Shaping a minibinder for an SF0329 family protein

A phenylalanine on one of the target's helices offers its broad, oily ring to a binder. The target is an SF0329 family protein from Macrococcus, or possibly one domain of it, and our starting point is a helical minibinder of 79 residues. All structures and outcomes here are model predictions, and experiments might show something different.

Target sequence: MRWTKRKQLIEDFIYDPLKNRISINRIVYRKSHDEEARMTITFDKQEIFTADNIQFALKSFELEKQGVGKEYQPFNCDDKKIDLFEKTIRDAAEAEGKYAVYHLEDFFDYFLLSVEEALQHSHVLIRAFAMLDKRLGKRRFSTLDISNEHKLVQQFYEIRKQSWESNA

Starting binder: MYPPEKLAYALEVIYHTRNLLGGHYKNASPEEKKIVDEILEKALKNPEKAEEIVKKEIEKLSPSLRGVFLDKVRRVVEA

Predicted starting complex, target first:
Amino acid sequence: MRWTKRKQLIEDFIYDPLKNRISINRIVYRKSHDEEARMTITFDKQEIFTADNIQFALKSFELEKQGVGKEYQPFNCDDKKIDLFEKTIRDAAEAEGKYAVYHLEDFFDYFLLSVEEALQHSHVLIRAFAMLDKRLGKRRFSTLDISNEHKLVQQFYEIRKQSWESNA
Amino acid sequence: MYPPEKLAYALEVIYHTRNLLGGHYKNASPEEKKIVDEILEKALKNPEKAEEIVKKEIEKLSPSLRGVFLDKVRRVVEA
Repeated sequence: MRWTKRKQLIEDFIYDPLKNRISINRIVYRKSHDEEARMTITFDKQEIFTADNIQFALKSFELEKQGVGKEYQPFNCDDKKIDLFEKTIRDAAEAEGKYAVYHLEDFFDYFLLSVEEALQHSHVLIRAFAMLDKRLGKRRFSTLDISNEHKLVQQFYEIRKQSWESNA
Repeated sequence: MYPPEKLAYALEVIYHTRNLLGGHYKNASPEEKKIVDEILEKALKNPEKAEEIVKKEIEKLSPSLRGVFLDKVRRVVEA
């Protein structure tokens, strides 16, 4: 499936009052051999989410040099240690707002998820985008406790909350 | 190509984050993956010769993977 179709299917779930204010963007770097792209989500033309593989790799390398994940090294060809290391680095980078495009594969299939699956998903962007999903009604939204959730989820939650308050 | 320290830094970032090379690396043959890994290991062992090592060894890669490898080096250096 082409990106433009995926974009349309995902954006169709955006809560109607926000639909013309939220955009999912893929910005292709010219002259790359692999069509490298940066991914953004904008609200009123402001980037509220950005994924960039280079910036993520730089942050990941910085975190590793600071000792993040060192408890899993040396790996000794143990795939479980490698997975734990990568998860630890990724979680730390994402806590600082750095995201990789190659981690967004499940988000590109967001339109296959029920709202319940999205709300409980392991992927931080999927849970955040679920805050904007029209299938999440005001009553269920009011029961959500996001106080311990990821900062990205809290940000998207606030956008959704304000969309109802400005119409009050 | 680049100052030796900038090239070495970029190669080190790529070495620690192979996902940066994307599907061209992920779907490459075991032999081609080994060539990429050896380029990185050799160059990082001898940073003063890294440009020479990369220029010599990268010709062993398919045009697509060679292009992506050099793209990512450039992108890291320029970031």

That ring is the target's Phe61, which shares a largely nonpolar surface with Ile54, Ala57 and Leu58. The binder covers this with its first helix and the following loop. Its fifth helix faces a polar target loop running from Tyr29 to Glu36. Each mutant below is made from the best design so far and compared with it.

If V68H is introduced into the binder, predicted binding weakens sharply. The binder's Val68 rests against the target's His33 and Asp34, but with histidine there the model cannot settle on a bound arrangement. The larger, polar ring may not fit the space.

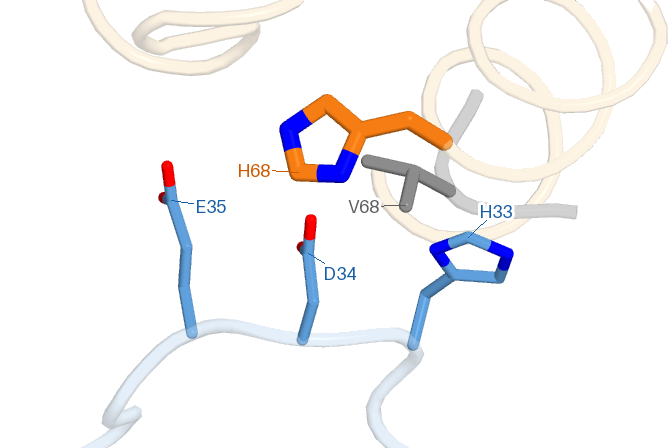
V68H near the target's His33, Asp34 and Glu35, with the old side chain in gray, the new one in orange and target residues in blue. Throughout, dashed lines are the polar contacts of just the one model drawn; a bond that most other predictions lack is treated as absent in the text.

The mutant with Y9K and G67A seems, in the model, to bind about as strongly as the best design so far. The binder's Tyr9 lies across the target's Leu58 and Phe61, whereas lysine only grazes Leu58. Ala67 sits more closely against the target's His33 than glycine does. Elsewhere, the binder's Val68 leaves His33, and its His16 loses a hydrogen bond to the target's Glu64. Gains and losses may cancel, or these contacts may matter little.

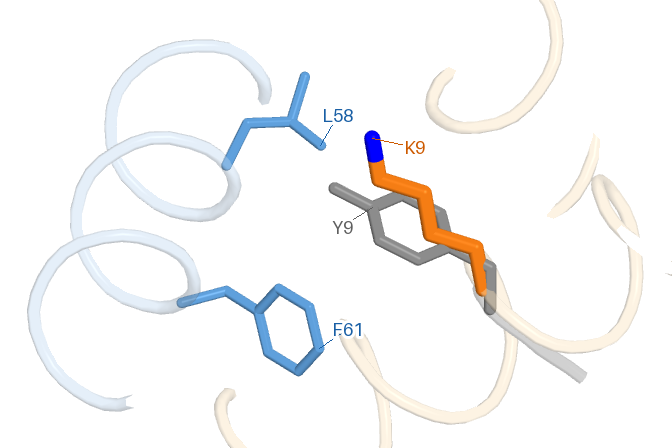
Y9K beside the target's Leu58 and Phe61.

For L20G with K72R, the model expects binding to fall steeply. The binder's Leu20 covers the target's Asn53, Ile54 and Ala57, and glycine gives all that up, merely brushing the target's Tyr102. The binder's Lys72 forms salt bridges with the target's Asp34 and Glu36, while arginine keeps Asp34 and leans on Ile54. Either the lost nonpolar cover or the altered charge pairing could be responsible.

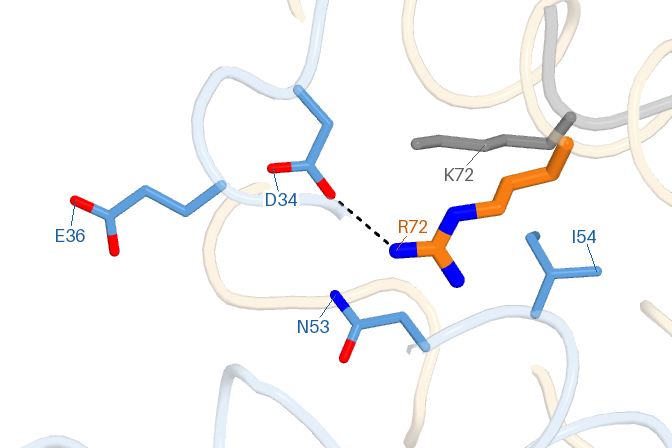
K72R among the target's Asp34, Glu36, Asn53 and Ile54.

With V68A, the binder is predicted to fall far short of the best design so far. Alanine makes no lasting contact with the target, apparently too short to reach His33 and Asp34 as valine does.

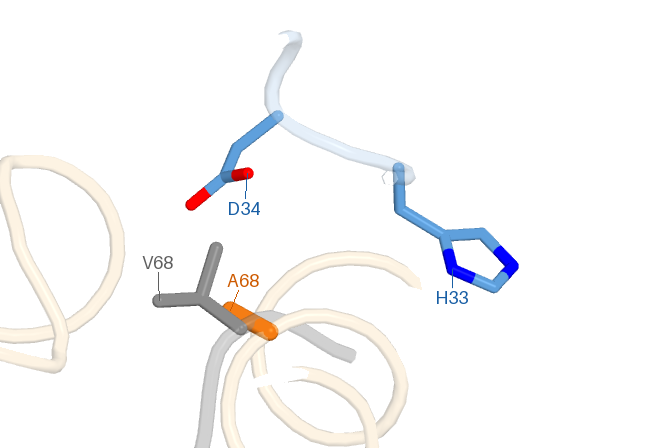
V68A next to the target's His33 and Asp34.

The predicted effect of R75M on binding is favorable. The binder's Arg75 hydrogen-bonds to the target's Tyr29, pairs with Glu36 and touches Ile54. Methionine gives up the polar bonds but nestles among Tyr29, Ser32, Glu36 and Ile54, and the binder's Arg74 gains a hydrogen bond to the backbone of the target's Arg30. A flexible, nonpolar chain probably fills this hollow without the cost of pulling a charge out of water. Met75 is carried forward.

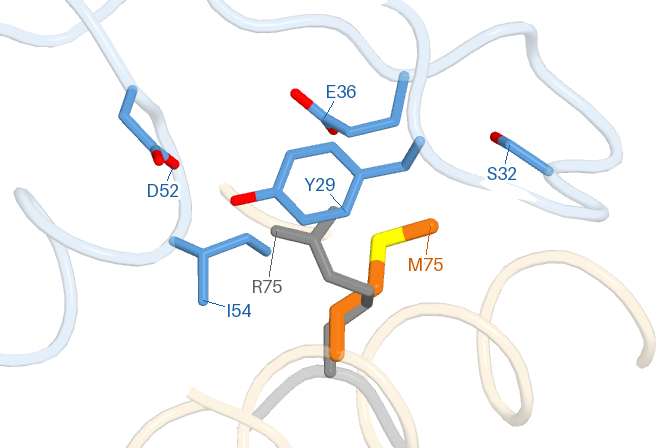
R75M among the target's Tyr29, Ser32, Glu36, Asp52 and Ile54.

If M75S follows, modelled binding becomes much weaker. Serine reaches only the target's Ile54, and the binder's Val68 and Asp71 also lose some of their contact with the target loop. The hollow seems to need a long side chain to fill it.

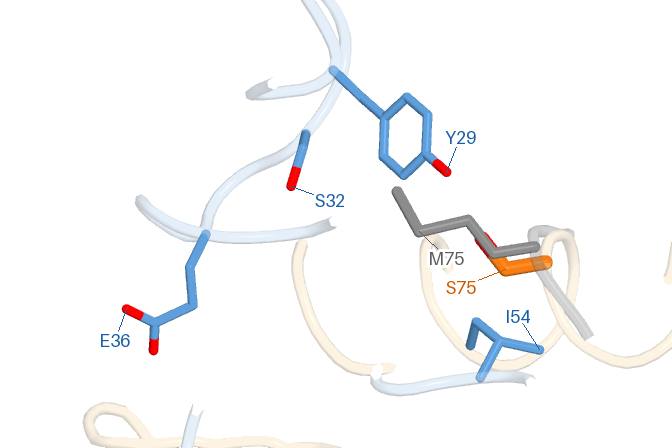
M75S with the target's Tyr29, Ser32, Glu36 and Ile54.

The mutant with Y9I and D71Y looks far weaker in the prediction than the best design so far. No reliable complex emerges, so there are no new contacts to read. The swaps remove the binder's ring beside the target's Leu58 and Phe61, along with Asp71, which hydrogen-bonds to the target's His33, backbone included. Since Tyr9 has already been replaced in a mutant that held steady, suspicion leans toward position 71, though neither swap is tested alone.

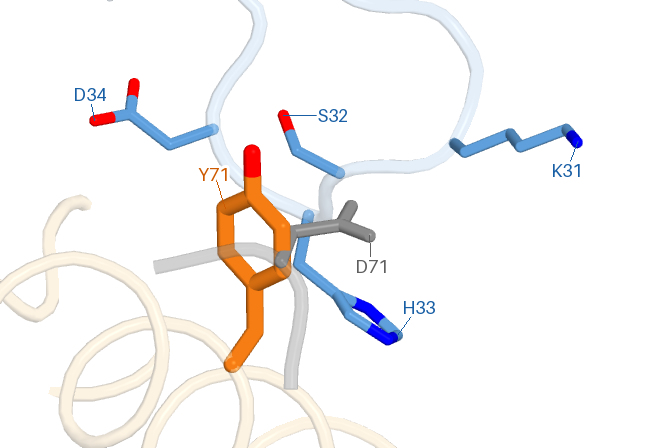
D71Y beside the target's Lys31, Ser32, His33 and Asp34.

For V68E with R74Y, the model expects a large drop in binding. Glu68 puts a negative charge near the target's equally negative Asp34. The binder's Arg74 hydrogen-bonds to the backbone of the target's Arg30 and Lys31, whereas tyrosine only skims Lys31. Repulsion and lost hydrogen bonds could both contribute.

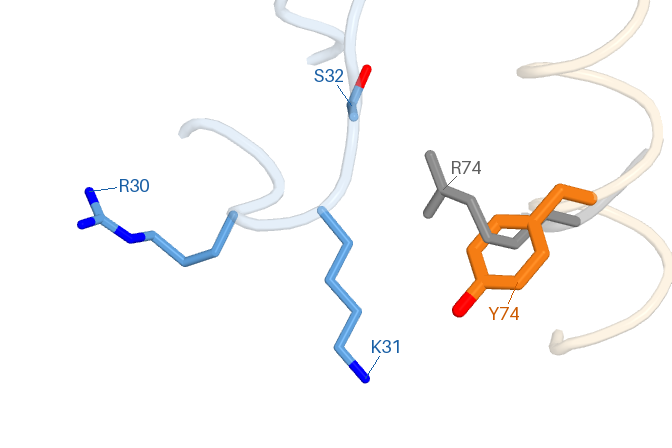
R74Y near the target's Arg30, Lys31 and Ser32.

With L21Q, the binder underperforms the best design so far in the model. Position 21 hardly meets the target, with leucine grazing Asp34 and glutamine grazing Tyr102. The neighbors shift, however: the binder's Leu20 leaves the target's Asn53 and Ile54 for Glu86, its Asn19 leaves Tyr102, and its His24 gains a hydrogen bond to Asp34. Leu21 may help hold the binder's loop in place.

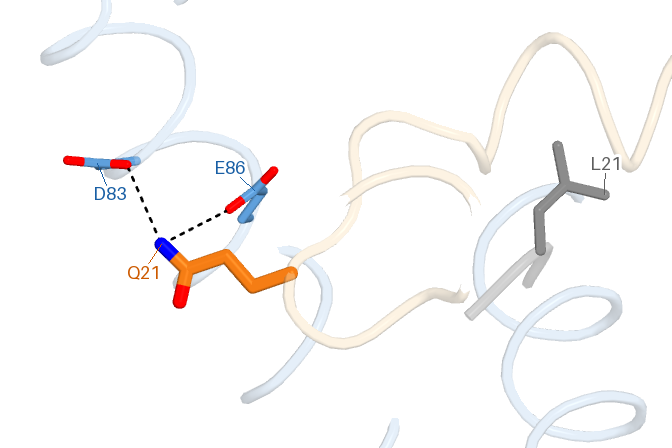
L21Q near the target's Asp83 and Glu86, with the old binder laid onto the new pose.

The computed effect of V68S is unfavorable. Serine hydrogen-bonds to the target's Asp34, yet this apparently does not replace valine's snug fit. The bond may explain why serine costs less than alanine did, although that comparison involved an earlier design.

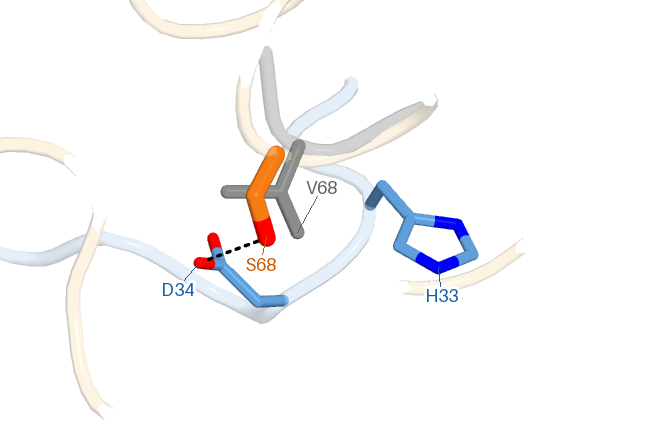
V68S beside the target's His33 and Asp34.

If R74P is introduced, predicted binding weakens drastically, and the model finds no convincing placement for the binder. Proline cannot make arginine's hydrogen bonds to the target's Arg30 and Lys31, and it probably also distorts the binder's fifth helix.

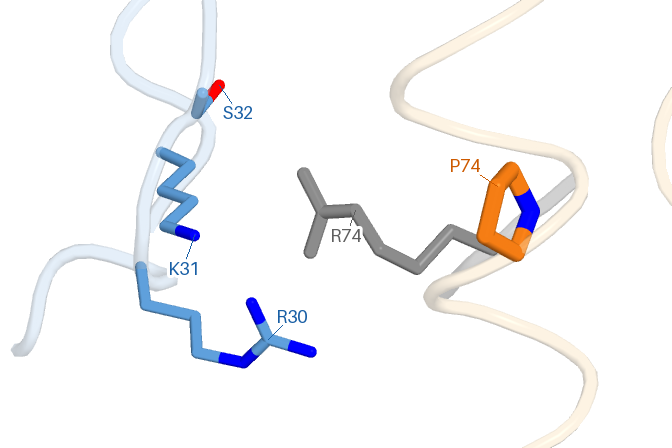
R74P near the target's Arg30, Lys31 and Ser32, with the mutant laid onto the earlier design's pose.

It seems from the model that the R74M mutant binds less strongly than the best design so far. Methionine suits a helix but finds no stable contact here, and the binder's Asp71 and Met75 both lose the target's Ser32. Arginine's hold on the loop backbone appears worth having, even close to the positive Arg30.

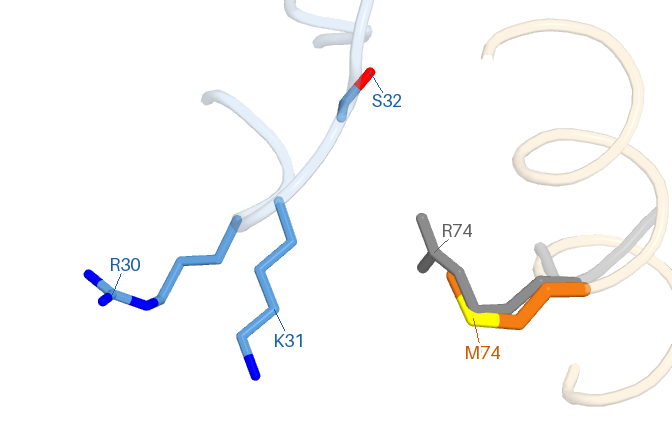
R74M near the target's Arg30, Lys31 and Ser32.

For Y9H with H24Y, the model expects binding to rise. His9 stays against the target's Phe61 but lets go of Leu58. In the binder's second helix, Tyr24 settles onto the target's Asp34, which histidine only brushed. The larger ring may add useful contact, but the credit cannot be divided between the swaps. Both are carried forward.

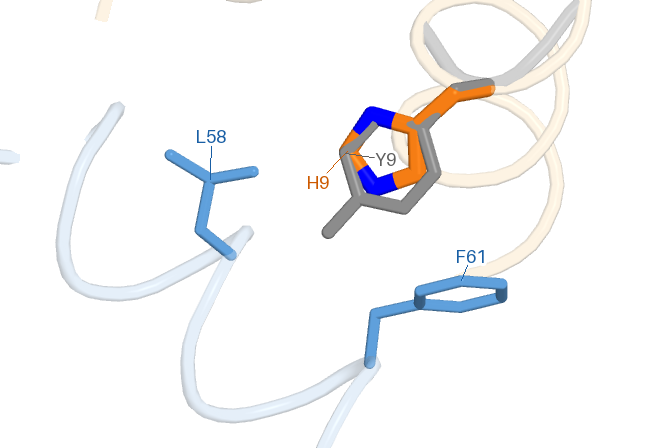
Y9H beside the target's Leu58 and Phe61.

With A79V, the binder is predicted to do worse than the best design so far. Alanine, at the binder's very end, lightly touches the target's Ile54, Gln55 and Leu58, while valine presses against Leu58. That looks like a gain, so the contacts do not explain the result.

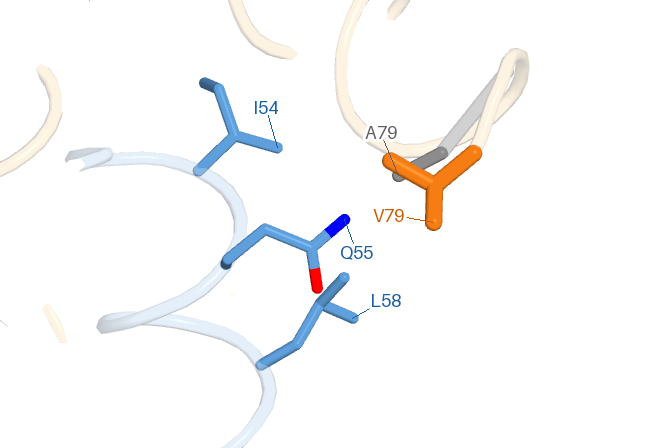
A79V near the target's Ile54, Gln55 and Leu58.

The predicted effect of Y24L with R74L is unfavorable. Neither leucine keeps hold of the target, so the ring against its Asp34 and the hydrogen bonds to its Arg30 and Lys31 disappear together. The decline resembles that with R74M and says little about position 24 alone.

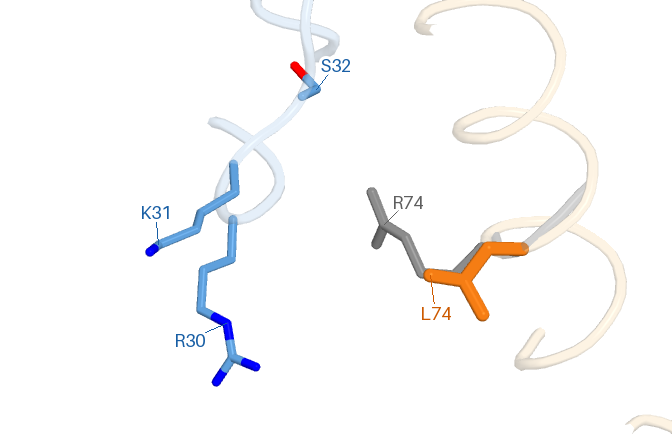
R74L near the target's Arg30, Lys31 and Ser32.

If L20K and R74Y are introduced together, modelled binding weakens greatly. Lys20 turns toward the target's Tyr102 and forms a salt bridge with Glu86, leaving the binder's Leu21 to take over Asn53 and Ile54. Tyr74 has no lasting partner, and the binder's Tyr24 leaves the target's Asp34. The new salt bridge apparently cannot offset these combined disturbances.

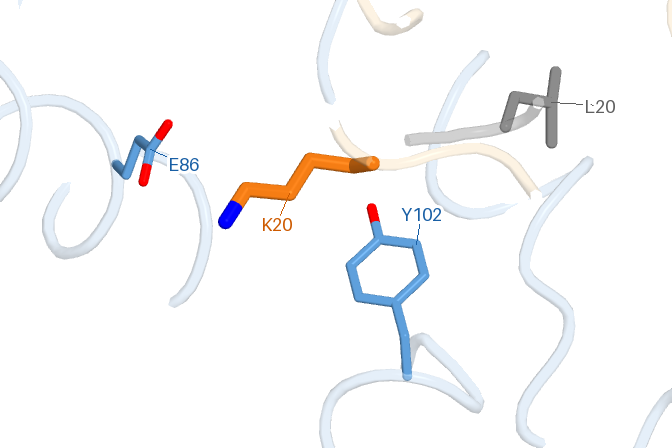
L20K beside the target's Glu86 and Tyr102, with the old binder laid onto the new pose.

The T17Q mutant appears in the model to bind more strongly than the best design so far. In the binder's loop, threonine contacts the target's Ala57, and the longer glutamine keeps that contact while extending to Ser60. The added reach plausibly helps, even though the binder's His9 slips off the target's Phe61. Gln17 is carried forward.

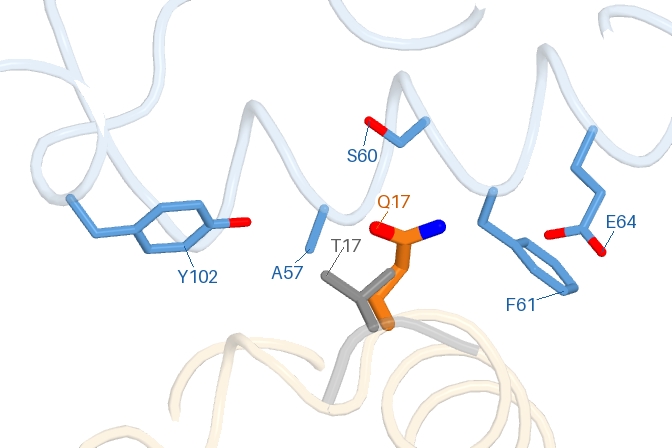
T17Q with the target's Ala57, Ser60, Phe61, Glu64 and Tyr102.

For K72L, the model expects binding to fall sharply, and it produces no trustworthy complex. Leucine cannot form lysine's salt bridges with the target's Asp34 and Glu36, which suggests that this acidic patch needs a positive partner.

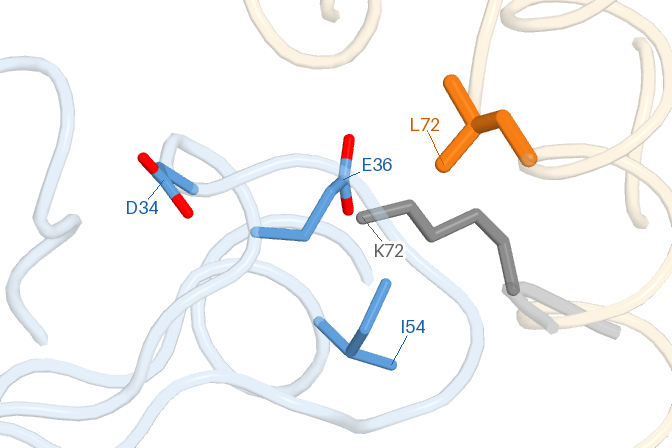
K72L near the target's Asp34, Glu36 and Ile54.

The best design overall carries Y9H, T17Q, H24Y and R75M. It is predicted to bind far better than the starting design, and the model is confident about its interface.

Final binder: MYPPEKLAHALEVIYHQRNLLGGYYKNASPEEKKIVDEILEKALKNPEKAEEIVKKEIEKLSPSLRGVFLDKVRMVVEA

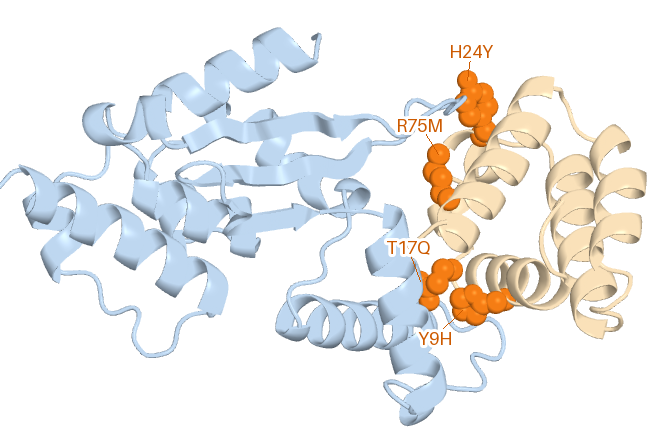
The final complex, with the target in pale blue, the binder in pale orange and side chains that differ from the start as orange spheres.

Against the target's polar loop, the predictions favor a closely fitted fifth helix. The binder does best with compact, nonpolar Val68 against Asp34, positive Lys72 paired with Asp34 and Glu36, Arg74 hydrogen-bonding to the loop backbone, and long, nonpolar Met75 between Tyr29 and Ile54. Asp71, bonded to the target's His33, looks worth keeping, though it is never changed alone.

On the target's helical surface, the favored design puts Leu20 over Ile54 and Ala57, Gln17 toward Ser60, and Glu12, Val13 and His16 around Phe61. Leu21 seems to support the binder's loop, and Tyr24 adds contact with the target's Asp34, while position 9 appears more forgiving. The predictions argue against shrinking positions 68 or 75, making 68 polar, removing the charge at 72 or 74, putting proline in the fifth helix, or enlarging Ala79 to valine. They also suggest that a new hydrogen bond or salt bridge is a poor trade here when it costs a well-fitted nonpolar contact.